A tryptophan in a surface loop, flanked by charged and polar neighbours, is the most distinctive residue of this site on a nuclease from Acidobacteriota. The structures and binding outcomes described here all come from computation rather than measurement.

Target sequence: MIWSRSEAPHGTKKGTEMTKKTQKKFRSAEETKEFSLEEFSKLTEGVIFISETDAGLEPFVEKQGTQDLRKKLISSASDFEEIPFEKFFDRLTARREWHTAADQKRTAAFSKIRKYLEKHLTDLRVVRHGKVRIDIAVFGKTPDGSFAGFRTRAVET

Starting minibinder: NRELLRLLLEEILEMIRKAAELFVRESSNPDAILAANIRVEPLFQEVREFAESGKYTKDKIYKLRDSIEDKLEEALEEIRKEAEKKKNQ

Backbone model:
């Protein structure tokens, strides 16, 4: 029986004790795997979606019982398109060795946003509305049934 | 802004150059420089032809960039597969 030997790593206990505050916060994060607009806003701040024009990301939470986001987009026009969540993010989060430092920072920022959405939301979706001036919503469902994510805009020629 | 558009095109060219350097470092070919140049010359030509058209926008330049990056990634995958195959010989 070898269980007693694996119990005595001298650095592990100090790490565990040093993480009492982290463990409490870690448990709080697990217990509050809910979407936090404040936390998400920090992730999206200053991040640019590039097209013909540059646009910021506008975080949102829409409570259950408000107008259906899909109905708003559908009722606006025939220019509605839904694309796979992965397709939207795959290029934005792709790390390429030939990228500049600026590209790498932007890729890292979108990667953090993607991971947050995947961790805190279900039924992740991307909807686009318009032909040249395109409104984009990237969102999913919170554990309590609200819709959350970000909006942005593109101009495509 | 013509100056911005030219800068963005130059960034694509620089991206291709950096990728070519990577291709040389990763290549199993005894003449790695020639092999890398053969892979990237069509991409340089594609960018030159695009630039000579004179009718491009920021959005179209980024679409070109996306296309070039996809081709560069395909080339890198082929180079790495060849290097791994040769290592197993």
């Amino acid at each position: 029986m070898i269980w007693s030997r694996s119990e005595a790593p001298h650095g592990t206990k100090k790490g565990t004790e040093m993480t009492k505050k982290t463990q409490k916060k870690f448990r709080s994060a697990e217990e509050t795997k809910e979407f936090s607009l404040e936390e998400f806003s920090k992730l999206t701040e200053g991040v640019i979606f590039i097209s013909e024009t540059d646009a910021g990301l506008e975080p949102f939470v829409e409570k259950q019982g408000t107008q259906d986001l899909r109905k708003k987009l559908i009722s606006s026009a025939s220019d509605f398109e839904e694309i796979p969540f992965e397709k939207f993010f795959d290029r934005l989060t792709a790390r390429r060795e030939w990228h500049t430092a600026a590209d790498q920072k932007r890729t890292a920022a979108f990667s953090k946003i993607r991971k947050y959405l995947e961790k805190h939301l279900t039924d992740l979706r991307v909807v686009r509305h318009g032909k040249v001036r395109i409104d984009i919503a990237v969102f999913g469902k919170t554990p309590d049934g609200s819709f959350a994510g970000f909006r942005t805009r593109a101009v495509e020629t | 802004n013509r100056e911005l558009l030219r800068l963005l095109l130059e960034e694509i060219l620089e991206m291709i150059r950096k990728a070519a350097e990577l291709f040389v470092r990763e290549s199993s070919n005894p003449d790695a420089i020639l092999a890398a140049n053969i892979r990237v010359e069509p991409l340089f030509q594609e960018v030159r032809e695009f630039a000579e058209s004179g009718k491009y926008t920021k959005d179209k330049i980024y679409k070109l960039r996306d296309s070039i990056e996809d081709k560069l990634e395909e080339a890198l995958e082929e180079i790495r597969k060849e290097a791994e195959k040769k290592k197993n010989q």

Initially, binder helices 1 and 3 meet at that tryptophan, the target's Trp98. Helix 3 also forms salt bridges with the target's Arg91, Arg96 and Asp103, and its first residues reach the target's Ile50 to Asp54 loop and C-terminal Thr157. Every mutation is in the binder and is made on the running best, at first the starting design.

## Lysine 58 to arginine

After Lys58 to Arg, the binder is predicted to match the running best in affinity. Arginine keeps the salt bridge to the target's Asp54 and the contacts with Glu52, trading a touch on Ser51 for a hydrogen bond to the Glu52 backbone. Either long, positive side chain seems to suit this acidic loop. Lysine stays.

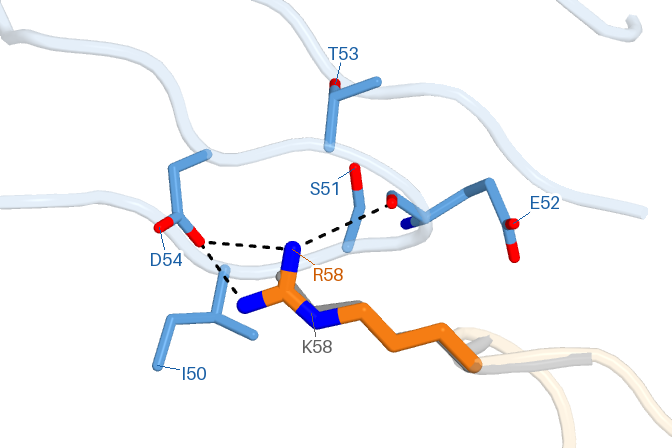
Lys58 to Arg beside the target's Ser51, Glu52 and Asp54, with the old side chain gray, the new one orange and target residues blue. Only one of the repeated predictions is pictured each time, with dashes for its possible hydrogen bonds; a bond that most other predictions lack is treated as absent in the text.

## Valines at 22 and 79

The binder bearing Leu22 to Val and Ile79 to Val is expected to engage the target less tightly than the running best. Position 22 still rests against the target's Glu97, and position 79 makes no lasting contact. The binder shifts, however: its Leu76 reaches the target's Trp98, while its Thr57 loses a hydrogen bond to the target's Thr157. Either smaller side chain could be responsible, and neither is kept.

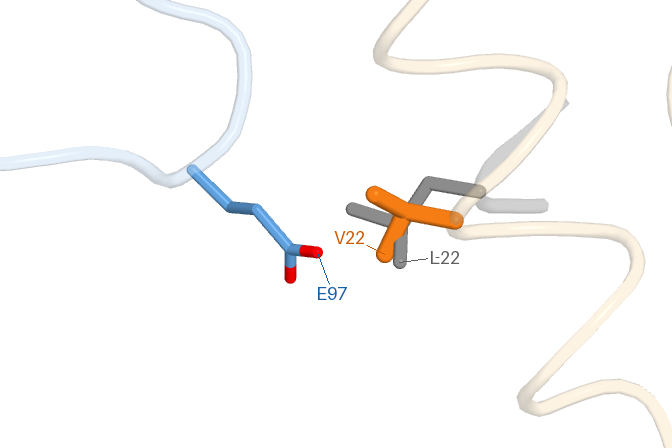
Leu22 to Val beside the target's Glu97.

## Positions 65 and 69

If Arg65 to Asn and Glu69 to Ile are made, predicted binding is far worse. The variant has no reliable placement on the target. Arg65 had paired with the target's Asp103, and Glu69 had hydrogen-bonded to the target's Trp98 and His99. Asparagine lacks the charge and isoleucine the polar tip, though their shares of the loss cannot be separated. Both are dropped.

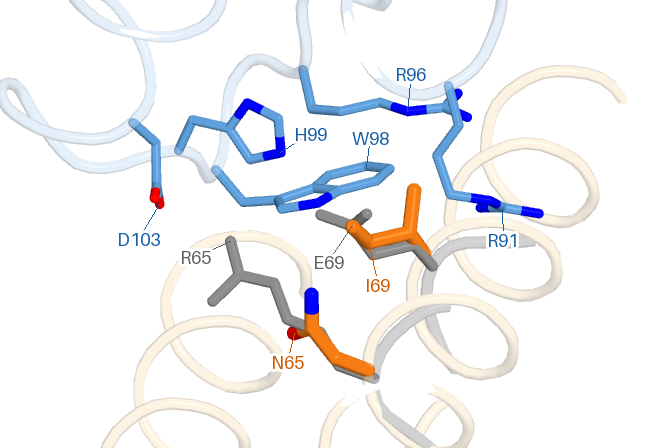
Arg65 to Asn and Glu69 to Ile, overlaid on the earlier pose near the target's Trp98, His99 and Asp103.

## Positions 7 and 62

Together, Leu7 to Gln and Tyr62 to Leu help binding in the model. Position 7 has no steady target contact. Leu62 touches the target's Ser51 as well as Ile50, which tyrosine already reached, and the binder's Lys58 gains a hydrogen bond to the Ser51 backbone. The smaller side chain may let the loop sit closer, but neither mutation is tested alone. Both enter the running best.

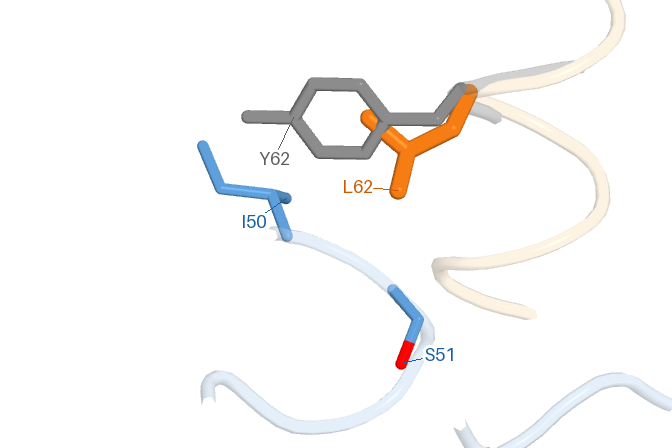
Tyr62 to Leu against the target's Ile50 and Ser51.

## Lysine 81 to alanine

After Lys81 to Ala, computed affinity is about level with the running best. Neither residue holds a contact with the target, and the extra contacts that the binder's Asp59 makes with the target's Glu52 and Thr157 bring no evident benefit. Lys81 remains.

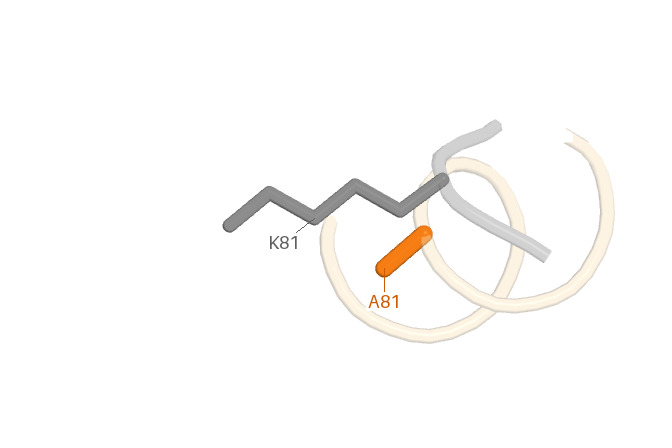
Lys81 to Ala, with no target residue close enough to draw.

## Lysine 58 to glutamate

The binder bearing Lys58 to Glu is predicted to hold the target far less tightly, and its position becomes uncertain. A carboxylate replaces the charge that paired with the target's Asp54 and would probably repel both Asp54 and Glu52. The mutation is discarded.

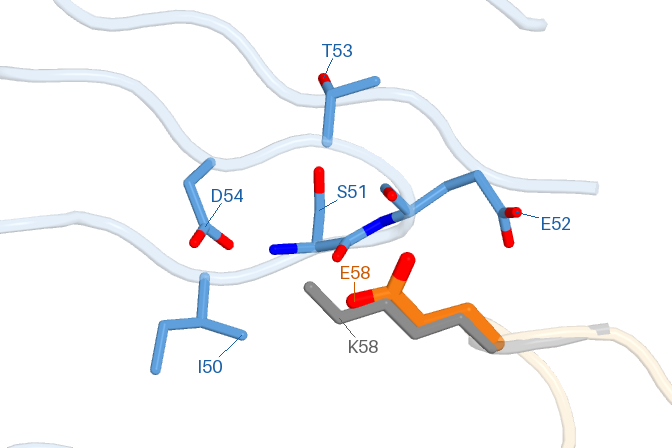
Lys58 to Glu, overlaid on the earlier pose near the target's Glu52 and Asp54.

## Lysine 58 to leucine

If Lys58 to Leu is made, the binder is expected to bind far worse. Again no dependable complex emerges. Leucine offers hydrocarbon but cannot pair with the target's Asp54 or donate a side-chain hydrogen bond to Ser51. Since arginine is tolerated, the loop appears to need a positive charge, and lysine is retained.

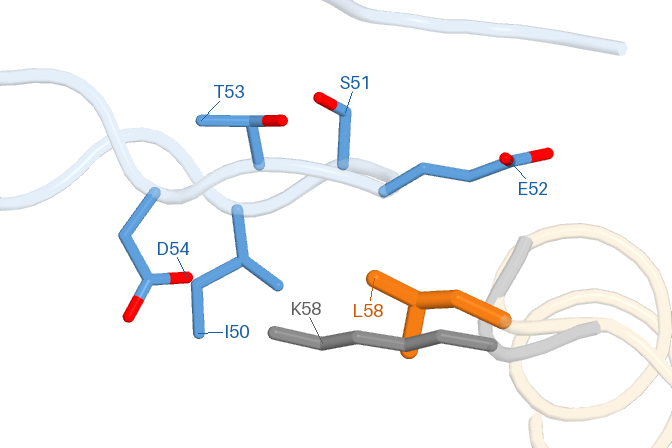
Lys58 to Leu near the target's Ser51, Glu52 and Asp54.

## Phenylalanines at 58 and 62

The combination of Lys58 to Phe and Leu62 to Phe badly hurts predicted binding. No convincing pose remains against the target's Ile50 to Asp54 loop. Losing the charge at 58 could account for this by itself, so the variant says little about a ring at 62. Neither mutation is adopted.

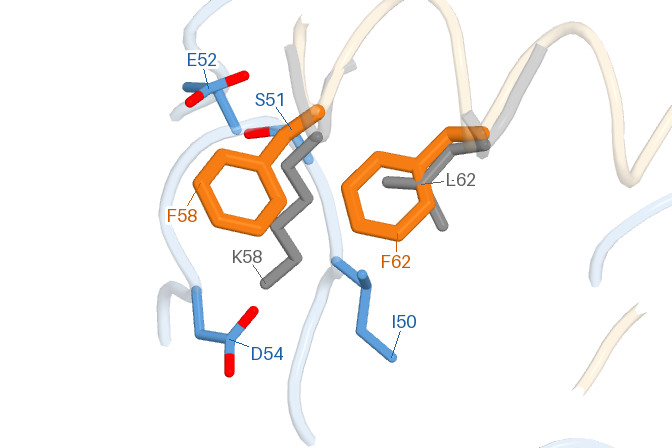
Lys58 to Phe and Leu62 to Phe, overlaid on the earlier pose beside the target's Ile50, Ser51, Glu52 and Asp54.

## Aspartate 70 to alanine

After Asp70 to Ala, the model shows a large loss of affinity. In the running best, aspartate bridges the target's Arg91 and Arg96, whereas alanine only grazes Arg91. New contacts elsewhere, including a salt bridge from the binder's Arg25 to the target's Glu97, do not compensate. The arginines appear to need this acidic partner, which stays.

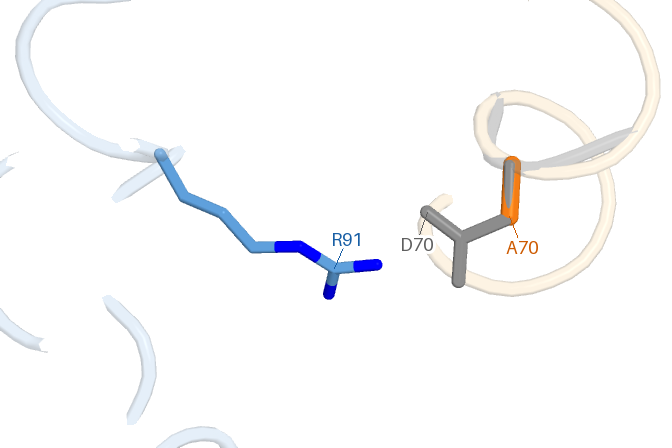
Asp70 to Ala beside the target's Arg91, with the old binder overlaid on the new pose.

## Glutamate 26 to asparagine

The binder bearing Glu26 to Asn is predicted to engage the target more tightly. Glutamate lay near the target's Glu97, and neutral asparagine makes no steady contact, so relief of repulsion is the likely reason. Meanwhile the target's Trp98 gains contact with the binder's Glu69 and loses it with Lys18. This variant becomes the running best.

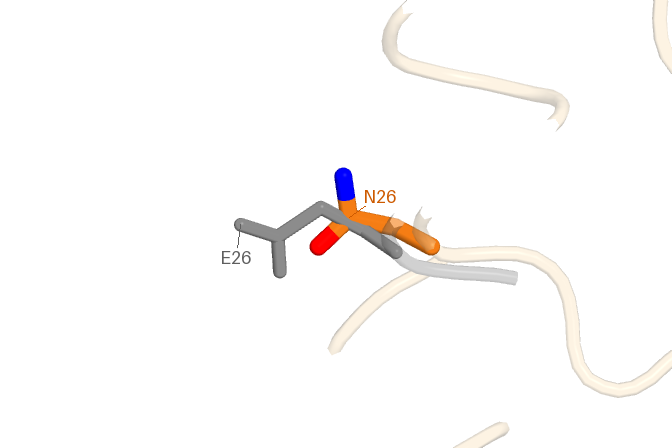
Glu26 to Asn, with no target residue near enough to be shown.

## Methionine 15 to phenylalanine

If Met15 to Phe is made, the binder is expected to bind better. Methionine touched the target's Trp98, and phenylalanine lies against His99 as well, plausibly because a broad, flat ring covers this aromatic pair more fully. The binder's Lys18 returns to Trp98, although its Glu11 now sits near the like-charged target Asp103. Phe15 is carried forward.

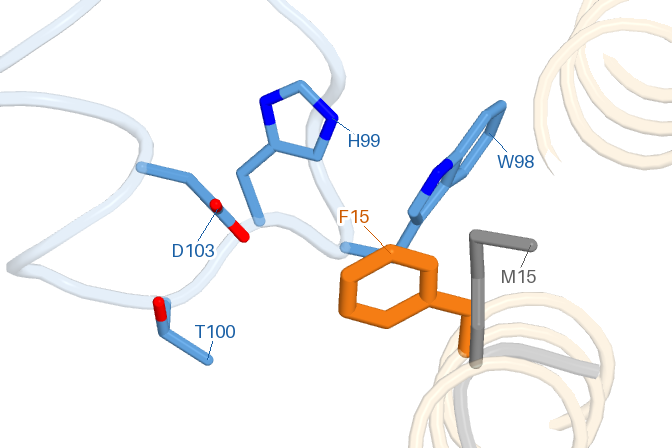
Met15 to Phe against the target's Trp98 and His99.

## Positions 59 and 72

Making Asp59 to Glu with Leu72 to Phe sharply weakens modelled binding. The binder no longer settles into a credible pose. Asp59 had hydrogen-bonded to the target's Glu52 and Thr157, and Leu72 had lain against its Trp98. Both replacements keep the chemical class but add size, and either could spoil the fit. Both are set aside.

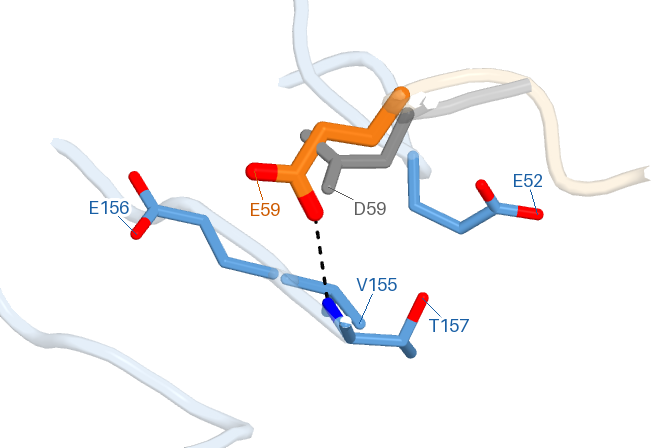
Asp59 to Glu among the target's Glu52, Glu156 and Thr157.

## Leucine 72 to tyrosine

After Leu72 to Tyr, predicted affinity falls far below that of the running best. Tyrosine still touches the target's Trp98, but the binder's Lys18 loses that residue and its Phe15 loses the target's His99. A bulky ring here may push helix 1 away from the loop, which would also fit the phenylalanine variant. Leucine is kept.

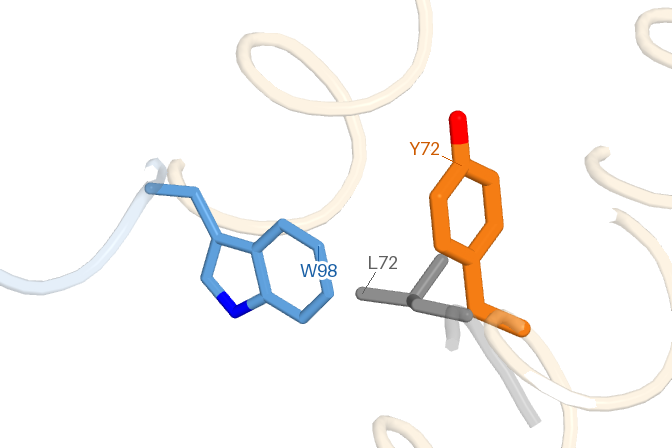
Leu72 to Tyr beside the target's Trp98.

## Aspartate 59 to arginine

The binder bearing Asp59 to Arg is computed to bind much less tightly. Arginine merely brushes the target's Glu52 and Thr157. Neighbouring contacts go too, as the binder's Thr57, Lys58 and Leu62 lose links to the target's Thr157, Glu52 and Ser51, respectively. Despite the nearby acids, this spot seems to favor a short side chain, consistent with the glutamate variant. Asp59 stays.

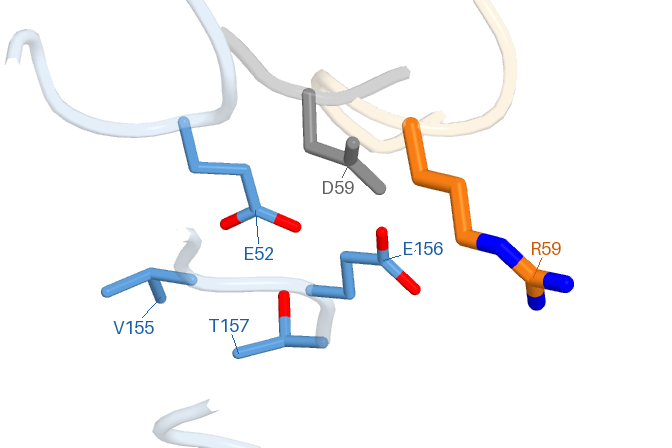
Asp59 to Arg near the target's Glu52, Glu156 and Thr157.

## Arginine 80 to methionine

If Arg80 to Met is made, predicted binding is far worse, with no trustworthy pose. In the running best, Arg80 forms a salt bridge with the target's Glu97. Methionine is long but uncharged, which suggests that the charge matters here. Arginine is retained.

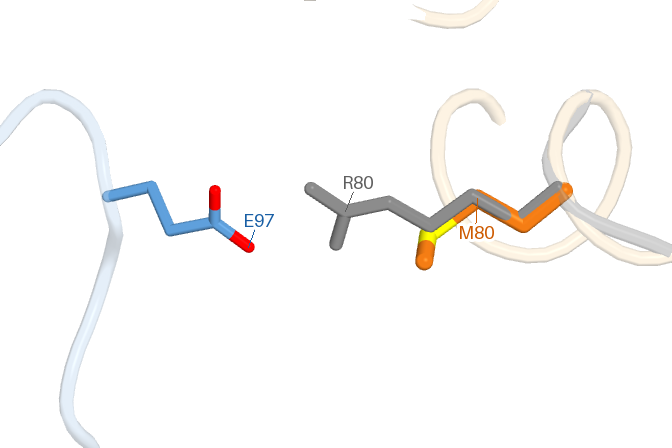
Arg80 to Met, overlaid on the earlier pose beside the target's Glu97.

## Positions 66 and 69

Pairing Asp66 to Asn with Glu69 to Ser hurts binding in the model. Asn66 still touches the target's Arg91 but forms no salt bridge. Ser69 keeps a hydrogen bond to the target's Trp98 but loses His99 and Arg96, and the binder's Glu73 loses its salt bridge to Arg96. Fewer acids facing the arginines may explain the decline, though neither mutation is isolated. Neither is kept.

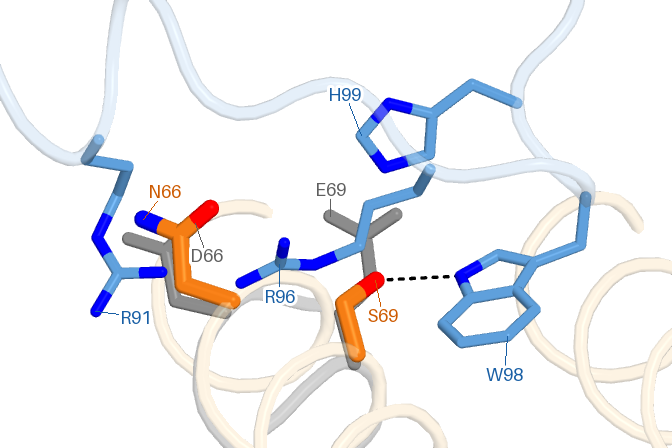
Asp66 to Asn and Glu69 to Ser near the target's Arg91, Arg96, Trp98 and His99.

## Glutamate 11 to arginine

After Glu11 to Arg, expected affinity is roughly unchanged. The like-charge pairing with the target's Asp103 disappears, but arginine only skims the target's Thr100 and Asp103, and the binder's Arg65 loses its salt bridge to Asp103. These effects may cancel. Glu11 remains.

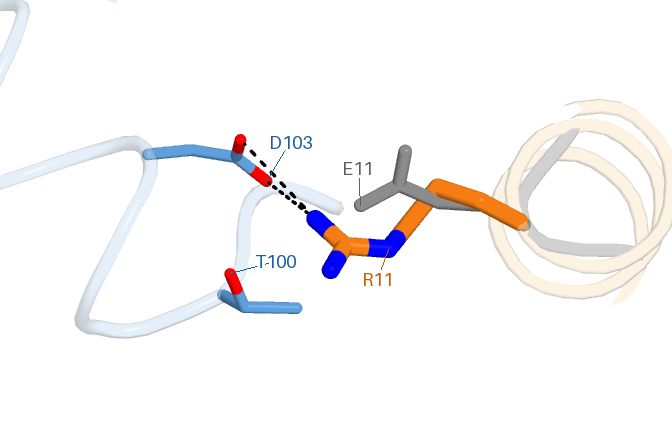
Glu11 to Arg near the target's Thr100 and Asp103, with the old binder overlaid on the new pose.

## What the target wants

The best design overall carries Leu7 to Gln, Met15 to Phe, Glu26 to Asn and Tyr62 to Leu. It has a confidently modelled interface and is predicted to bind far better than the starting design.

Final sequence: NRELLRQLLEEILEFIRKAAELFVRNSSNPDAILAANIRVEPLFQEVREFAESGKYTKDKILKLRDSIEDKLEEALEEIRKEAEKKKNQ

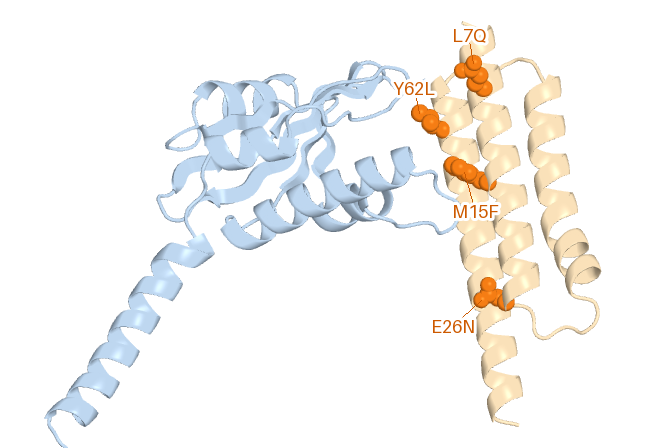
The whole final complex, with the target pale blue, the binder pale orange and side chains that differ from the start as orange spheres.

The predictions favor a fitted hydrophobic cover for the target's Trp98 and His99, with phenylalanine at binder position 15 and leucine, rather than an aromatic ring, at 72. At the target's Ile50 to Asp54 loop and C-terminus, they favor lysine or arginine at binder position 58, a short aspartate at 59 and probably leucine at 62.

Elsewhere they favor complementary charge. The binder's Asp70 faces the target's Arg91 and Arg96, and its Arg80 meets the target's Glu97, where a neutral residue at binder position 26 does better than an acid. The binder's Arg65, Asp66 and Glu69 also look worth keeping, although they were changed only in pairs. The changes to avoid are removing established salt bridges, placing an acid beside the target's Glu97, and adding bulk at binder positions 59 or 72.